Reshaping a helical minibinder for the small subunit of 3-isopropylmalate dehydratase

The target is the small subunit of 3-isopropylmalate dehydratase from Alphaproteobacteria.

Target sequence: MSDSNGTGRAWVYGDNIDTDQLAPIHSYKNMEAEEGCKFCLEPLDPNFASAVKIGDIFVAGNNMGIGSSREQAPLHLKLLGIRAVLAKSFARIFYRNTLNFGVPALVCAEVDRINTGDELRVDALKGRIENLNTGETLECEPLPDHLMAMIADGGLMPHLKNKLQRE

Starting binder, the first reference: HVDIEKLLKRVLKRFKKAMGISEGISLLDLLEIVFMYASDFIDNFIEVVKEMGITDEEEIMSIFDRLWKLVEEMKEELEEEAEQ

Predicted starting complex, target first:
Amino acid sequence: MSDSNGTGRAWVYGDNIDTDQLAPIHSYKNMEAEEGCKFCLEPLDPNFASAVKIGDIFVAGNNMGIGSSREQAPLHLKLLGIRAVLAKSFARIFYRNTLNFGVPALVCAEVDRINTGDELRVDALKGRIENLNTGETLECEPLPDHLMAMIADGGLMPHLKNKLQRE
Amino acid sequence: HVDIEKLLKRVLKRFKKAMGISEGISLLDLLEIVFMYASDFIDNFIEVVKEMGITDEEEIMSIFDRLWKLVEEMKEELEEEAEQ
């Protein structure tokens, strides 16, 4: 999507962003994810899906991704071009699914220092966020190096496909 | 026709050996390691399906999708049990 040196605009929301908000039922019943992602976050912010740009950063508070384990939710964020998800904490299944789709999910206690519209540069390996609007650098939990190859390939299934094709 | 539960047991056995993981590890802890080292888990999955003579890419991808879904379901069930 975007290169690792690129920046993205922050979209800041609060606590308890749930999977029904990220993937409303009409967005995945009898609908392909490429169309369904246009309804992402519709119950909370109906303008999000149409206004977000490839490379933008999703920012939330505590319990990002709570709700059901069956998840078009992180898939919608991926398809909209979200470069990374930052949150104070994640629901366990959403965290795993986001990473498995190749989207960095980073635990960041300092997300309250980010405002919607801020331009961010995220370094998932170093666990560092540069806020170009404020000049501040924020710390987050770095992702383990051994996950980065999978993330770079675009997630778990593309990673498998790449390994099969190298043979 | 692939028995996904039997396949998972075979792949986990190979993964544990390859990673040097103790035989006494709990299943929940083992599945946490599978998630954290998913690339290595995939390597072991590929070796097992090759031993089974399965070479079709679409078939292998489909089998892995079913296998991973089982991993997620088992992990979720064990996490719920541990919280009670």
């Amino acid at each position: 999507m975007s290169d690792s040196n690129g920046t993205g605009r922050a979209w800041v929301y609060g606590d308890n962003i749930d999977t029904d908000q990220l993937a409303p039922i009409h967005s995945y019943k009898n609908m392909e994810a490429e169309e369904g992602c246009k309804f992402c976050l519709e119950p909370l912010d109906p303008n999000f899906a149409s206004a977000v740009k490839i490379g933008d950063i999703f920012v939330a508070g505590n319990n990002m991704g709570i709700g059901s384990s069956r998840e078009q939710a992180p898939l919608h964020l991926k398809l909209l071009g979200i470069r990374a998800v930052l949150a104070k904490s994640f629901a366990r299944i959403f965290y795993r699914n986001t990473l498995n789709f190749g989207v960095p999910a980073l635990v960041c206690a300092e997300v309250d220092r980010i405002n919607t519209g801020d331009e961010l540069r995220v370094d998932a390996l170093k666990g560092r966020i540069e806020n170009l609007n404020t000049g501040e650098t924020l710390e987050c939990e770095p992702l383990p190096d051994h996950l980065m190859a999978m993330i770079a390939d675009g997630g778990l299934m593309p990673h498998l496909k790449n390994k099969l094709q190298r043979e | 026709h692939v028995d996904i539960e039997k396949l998972l047991k075979r792949v986990l056995k190979r993964f544990k050996k390859a990673m040097g993981i103790s035989e006494g590890i709990s299943l929940l802890d083992l599945l946490e390691i599978v998630f954290m080292y998913a690339s290595d888990f995939i390597d072991n999955f590929i070796e097992v399906v090759k031993e089974m003579g399965i070479t079709d890419e679409e078939e292998i991808m489909s089998i892995f999708d079913r296998l991973w879904k089982l991993v997620e379901e088992m992990k979720e069930e064990l996490e719920e049990e541990a919280e009670q």

Every structure and every statement about binding here comes from computed models; nothing has been measured in the laboratory.

The first variant carries Y37->R, in the loop between the binder's second and third helices. Predicted binding is improved, so R37 enters the reference. In the starting model, Y37 packs against the target's H146, and R37 packs against the same residue. The substitution exchanges an aromatic ring for a long, positively charged chain, but the contacts alone do not explain the gain.

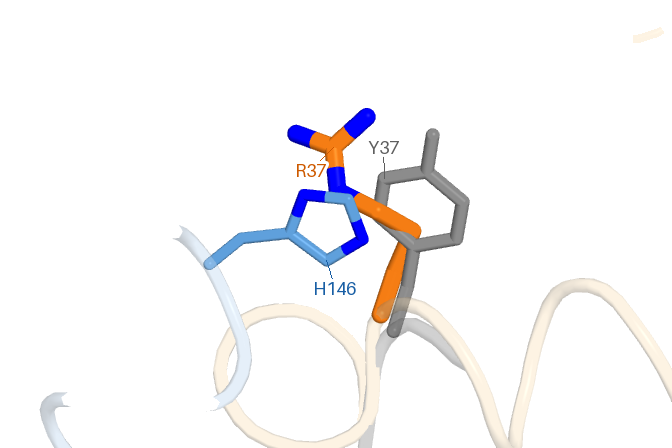
Y37->R beside the target's H146, with the old side chain in gray, the new one in orange and the target in blue. The close-ups each come from a single predicted structure, whose polar contacts are dashed; the description keeps to bonds found in a majority of the models.

E57->K reverses a charge on the binder's fourth helix. Predicted binding is unchanged, and the reference keeps E57. There, E57 packs on the target's K161 and hydrogen-bonds to Q165. K57 gives up both contacts, packing instead on L164 and hydrogen-bonding to that residue's backbone. The new contacts may compensate for the old ones. Elsewhere, the binder's R37 gains a hydrogen bond to H146.

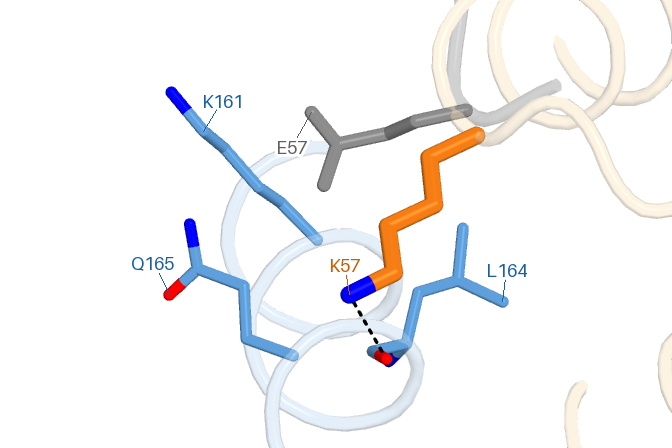
E57->K near the target's K161, L164 and Q165.

At the same position, E57->L puts a nonpolar side chain in place of the acid. The modelled interaction is no stronger and no weaker, so E57 stays. L57 loses the contacts with the target's K161 and Q165 but packs on L164. Contact between two nonpolar side chains is favorable in general, which may offset the lost polar contacts.

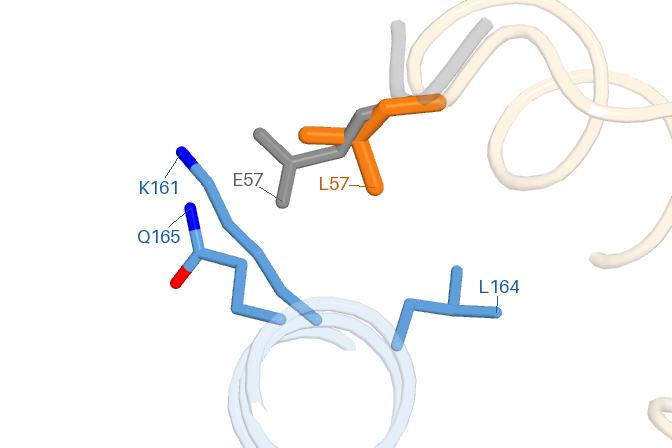
E57->L near the target's K161, L164 and Q165.

The next variant pairs R37->Y, which restores the original loop residue, with K75->G on the fourth helix. Computed binding holds level, and neither substitution is kept. Y37 packs on the target's H146, as R37 does. K75 packs on the target's R96 although both are positively charged; G75, with no side chain, makes no lasting contact. A salt bridge between the binder's E83 and the target's R92 also disappears. Removing the like charge near R96 could balance some of what is lost, but the pairing hides the separate effects.

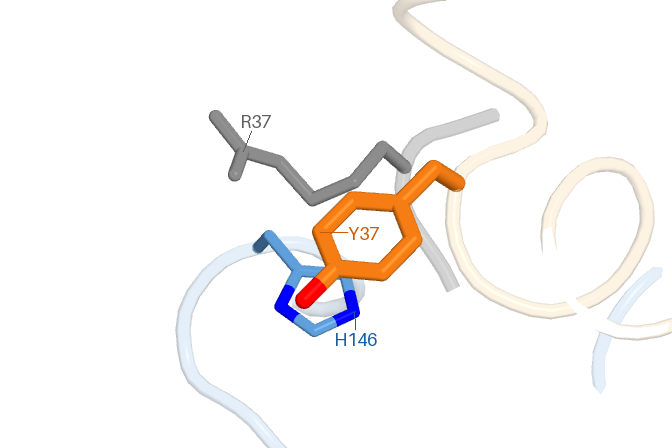
R37->Y, one of two substitutions in its variant, beside the target's H146.

E72->L replaces an acid on the fourth helix with a nonpolar side chain. Predicted binding is reduced, and E72 is retained. In the reference, E72 forms a salt bridge with the target's R96 and a hydrogen bond to N100. L72 can form neither, and its only contact is a slight one with N97. The likely reason is the loss of charge and polarity beside polar target residues.

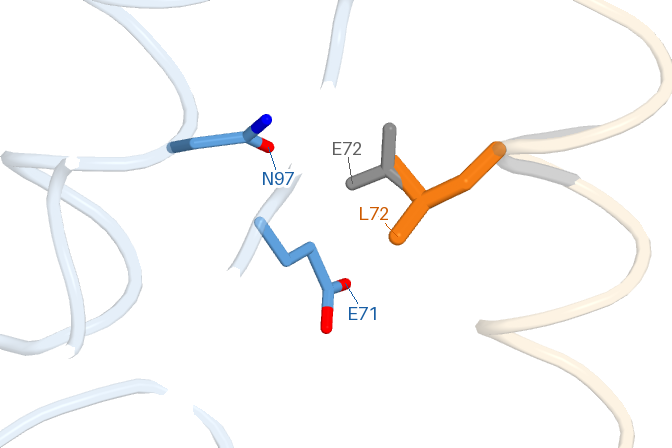
E72->L near the target's E71 and N97, with the old binder laid onto the new model.

M36->W and R37->S are made together, at the end of the second helix and in the loop that follows. The modelled interaction stays as strong as before, and the reference is not altered. M36 holds the target's H146 through a backbone hydrogen bond, which W36 preserves while its large aromatic side chain packs on Y95, P144 and L147. S37, much smaller than arginine, has only a marginal contact with H146. A salt bridge also appears between the binder's K50 and the target's E167. Wider contact at 36 may offset the loss at 37, though the two effects are not separated.

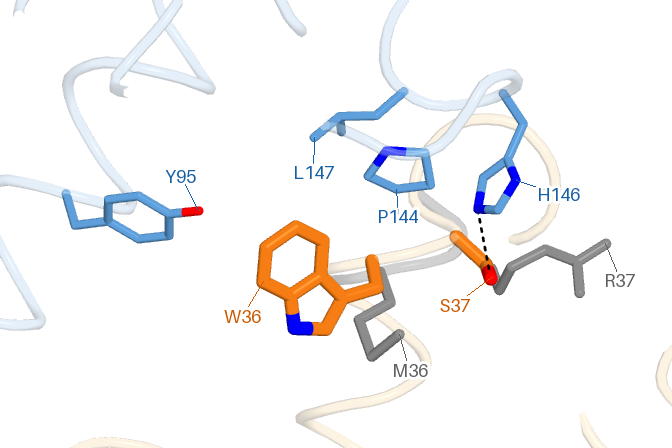
M36->W and R37->S near the target's Y95, P144, H146 and L147.

R37->M and E57->D are also tested as a pair. Computed binding goes down, and both original residues stay in the reference. M37 still packs on the target's H146, but without arginine's charge. D57 keeps the negative charge on a shorter side chain; it loses the contacts with K161 and Q165 and packs on L164. Either change, or the combination, could be responsible. Since K57 and L57 lose the same two contacts without a predicted penalty, that loss alone is not a sufficient explanation.

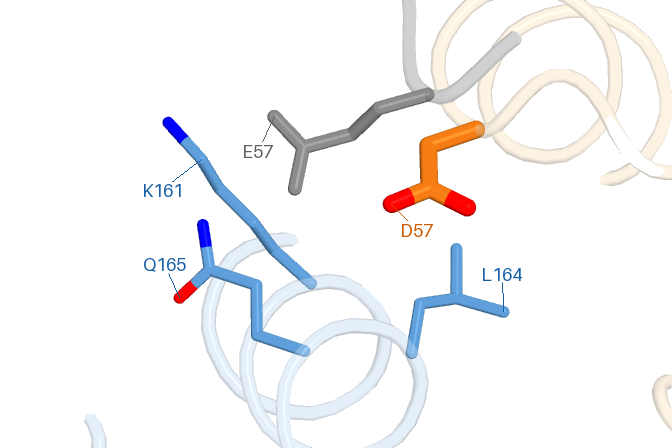
E57->D, one of two substitutions in its variant, near the target's K161, L164 and Q165.

D43->E lengthens an acidic side chain on the third helix. Predicted binding is unchanged, and D43 remains. Both acids form a salt bridge with the target's K163, and E43 also packs against it. Meanwhile the binder's I42 loses its own packing on K163. Keeping the negative charge opposite a lysine probably accounts for the tolerance.

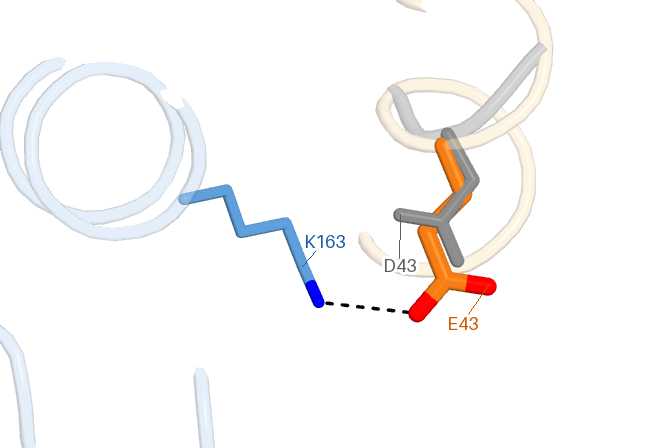
D43->E facing the target's K163.

S39->A, near the start of the third helix, removes a hydroxyl group. The modelled interaction gets weaker, and the reference keeps S39. That serine hydrogen-bonds to the target's H159 and K163 and packs on H159. A39 keeps only the packing, because its methyl side chain cannot hydrogen-bond. The binder's I42 also loses its contact with K163. The missing hydrogen bonds are the most likely reason for the decline.

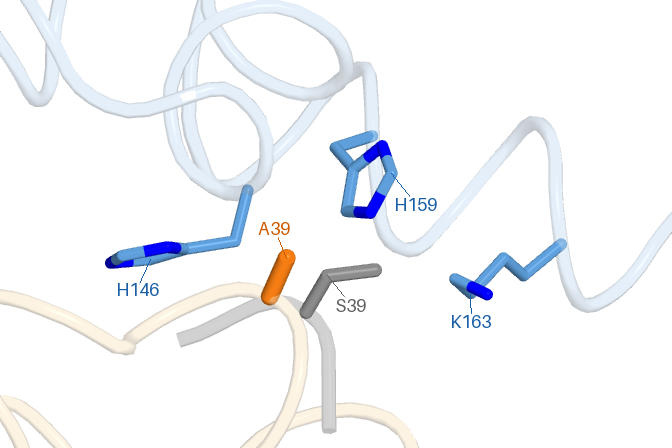
S39->A near the target's H146, H159 and K163.

F45->Y adds a hydroxyl to an aromatic ring on the third helix. Predicted binding neither rises nor falls, and F45 stays. Both residues pack on the target's L160, and the tyrosine shows no new polar contact. The retained aromatic ring is probably what matters here.

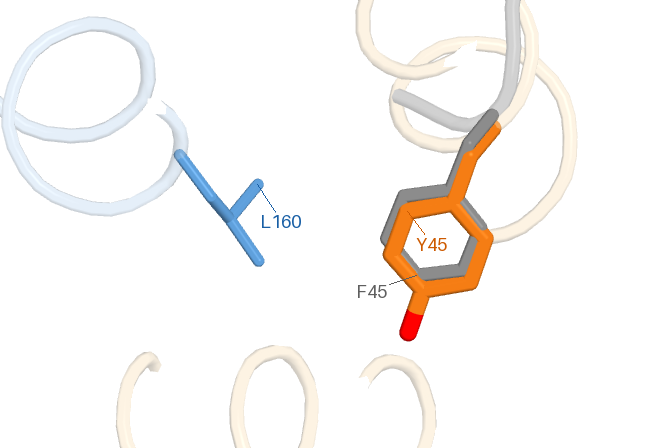
F45->Y against the target's L160.

A38->P, at the start of the third helix, is combined with K75->L on the fourth. Computed binding goes up, and both substitutions join R37 in the reference. A38 has only slight contact with the target's M150 and L156, whereas P38 packs on L147 and M150. L75 still packs on R96, as K75 does, but no longer brings a like charge to it. More nonpolar contact at 38 and less repulsion at 75 could both contribute; the pair does not show how much each one does.

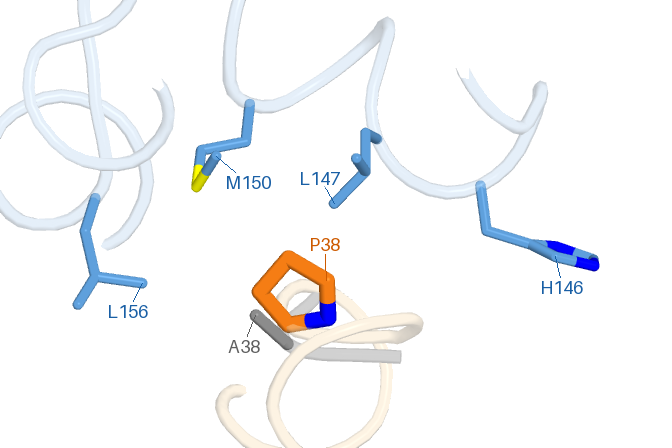
A38->P, one of two substitutions in its variant, near the target's H146, L147, M150 and L156.

K9->P, on the first helix, accompanies E72->Q on the fourth. The modelled interaction is unchanged, and the reference keeps K9 and E72. Position 9 has no lasting target contact before or after. In the current reference, E72 only brushes the target's N97 and N100, and Q72 does the same. The binder's W68 gains packing on N100. Glutamine loses the charge but stays polar, which may be enough beside two asparagines.

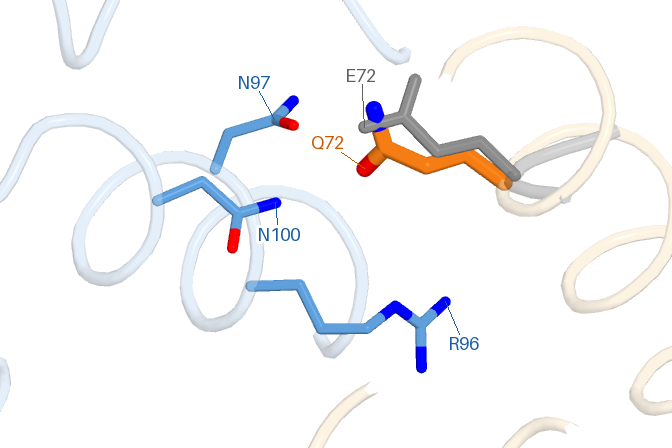
E72->Q, one of two substitutions in its variant, near the target's R96, N97 and N100.

K50->R exchanges one positively charged residue for another on the third helix. Predicted binding is unchanged, and K50 is retained. Its contact with the target's E167 is slight in the reference, while R50 forms a salt bridge there. The extra charge pairing brings no predicted gain, and the contacts do not show why.

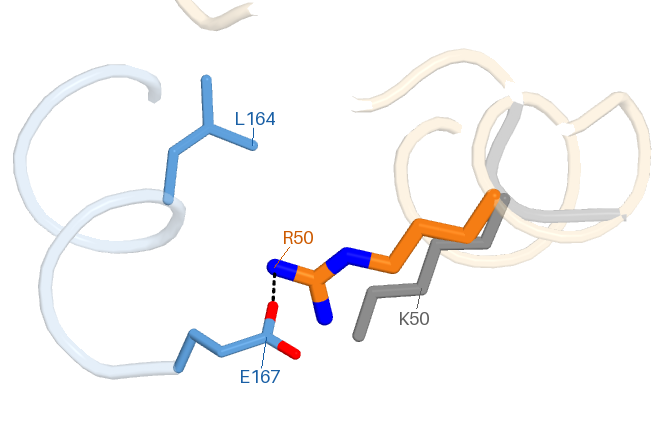
K50->R near the target's L164 and E167.

I60->E and E83->R both alter the fourth helix. Computed binding remains level, and neither is adopted. I60 packs on the target's L164, and E60 still does so despite its charge. E83 forms a salt bridge with R92; R83 has the same charge as that target residue and makes no lasting contact. The preserved packing at 60 may help the variant hold its level, but the two effects cannot be separated.

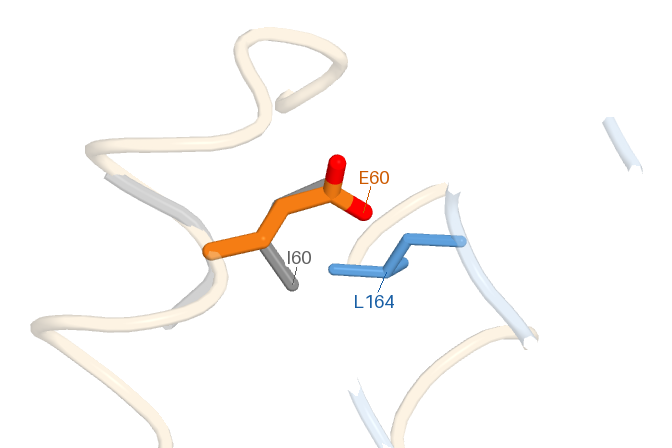
I60->E, one of two substitutions in its variant, against the target's L164.

F35->N replaces an aromatic residue on the second helix with a smaller, polar one. The modelled interaction is neither stronger nor weaker, and F35 stays. Both side chains pack on the target's R96. That shared contact may be why the loss of the ring is tolerated.

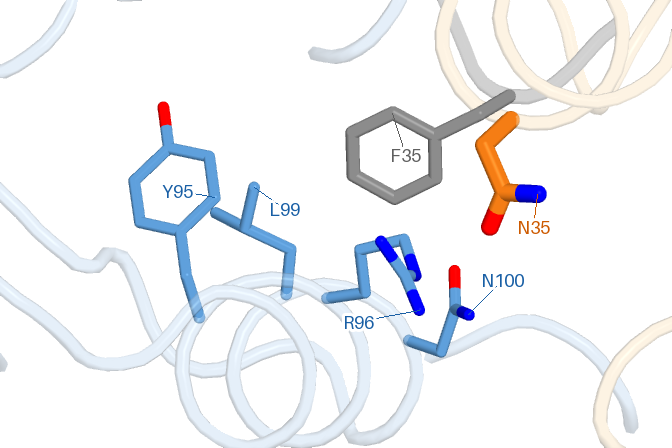
F35->N near the target's Y95, R96, L99 and N100.

P38->V and E83->D are made together on the third and fourth helices. Predicted binding is unchanged, and P38 and E83 are kept. P38 packs on the target's L147 and M150, while V38 packs on L156. D83 preserves the salt bridge with R92, and the binder's F35 gains packing on L147. Both substitutions conserve the general chemistry, nonpolar at 38 and acidic at 83, which fits the steady result.

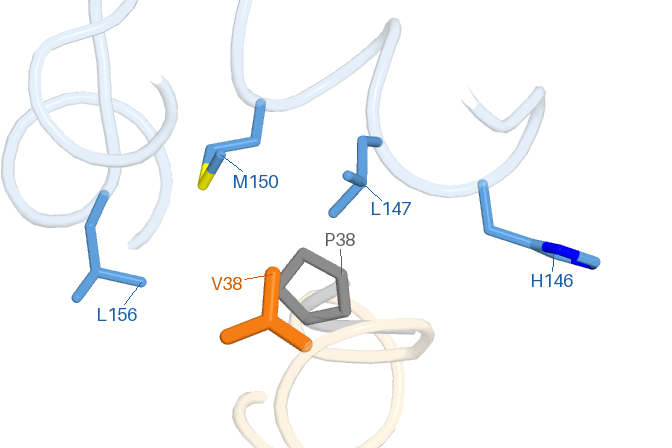
P38->V, one of two substitutions in its variant, near the target's H146, L147, M150 and L156.

The best design by prediction is the reference carrying Y37->R, A38->P and K75->L: HVDIEKLLKRVLKRFKKAMGISEGISLLDLLEIVFMRPSDFIDNFIEVVKEMGITDEEEIMSIFDRLWKLVEEMLEELEEEAEQ

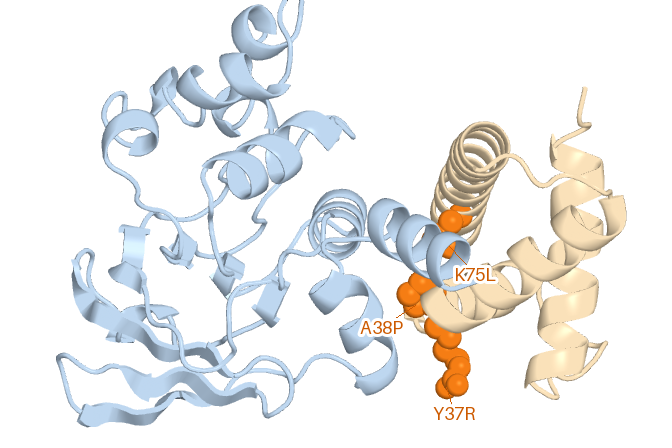
The whole complex, with the target in pale blue, the binder in pale orange and the side chains that differ from the start as orange spheres.

The predictions favor a binder whose third and fourth helices cover the target's nonpolar residues L156, M157, L160 and L164 while answering the charged and polar groups around them. I42, F45, I46, M61, F64 and W68 supply most of the nonpolar contact. Of these, only F45 is varied, and tyrosine serves equally well there. Position 60 also touches L164, but tolerates glutamate in a paired variant.

S39 is the clearest polar requirement: it should be able to hydrogen-bond to H159 and K163, and alanine is best avoided. Position 43 suits an acid facing K163, with aspartate and glutamate equally acceptable. Position 72 should stay polar; leucine is unfavorable, while glutamine is tolerated alongside K9->P.

Arginine at 37 improves on tyrosine in the starting design, yet tyrosine paired with K75->G matches the reference, so the preference is not absolute. A small nonpolar residue suits 38, and leucine suits 75 near R96, although their shared gain cannot be divided. Position 57 accepts glutamate, lysine or leucine; aspartate there is doubtful, having been tried only with R37->M. An acid at 83 can pair with R92, but losing that salt bridge does not lower predicted binding in the paired variants. Adding a charge contact is therefore no guarantee of a gain, as K50->R also shows.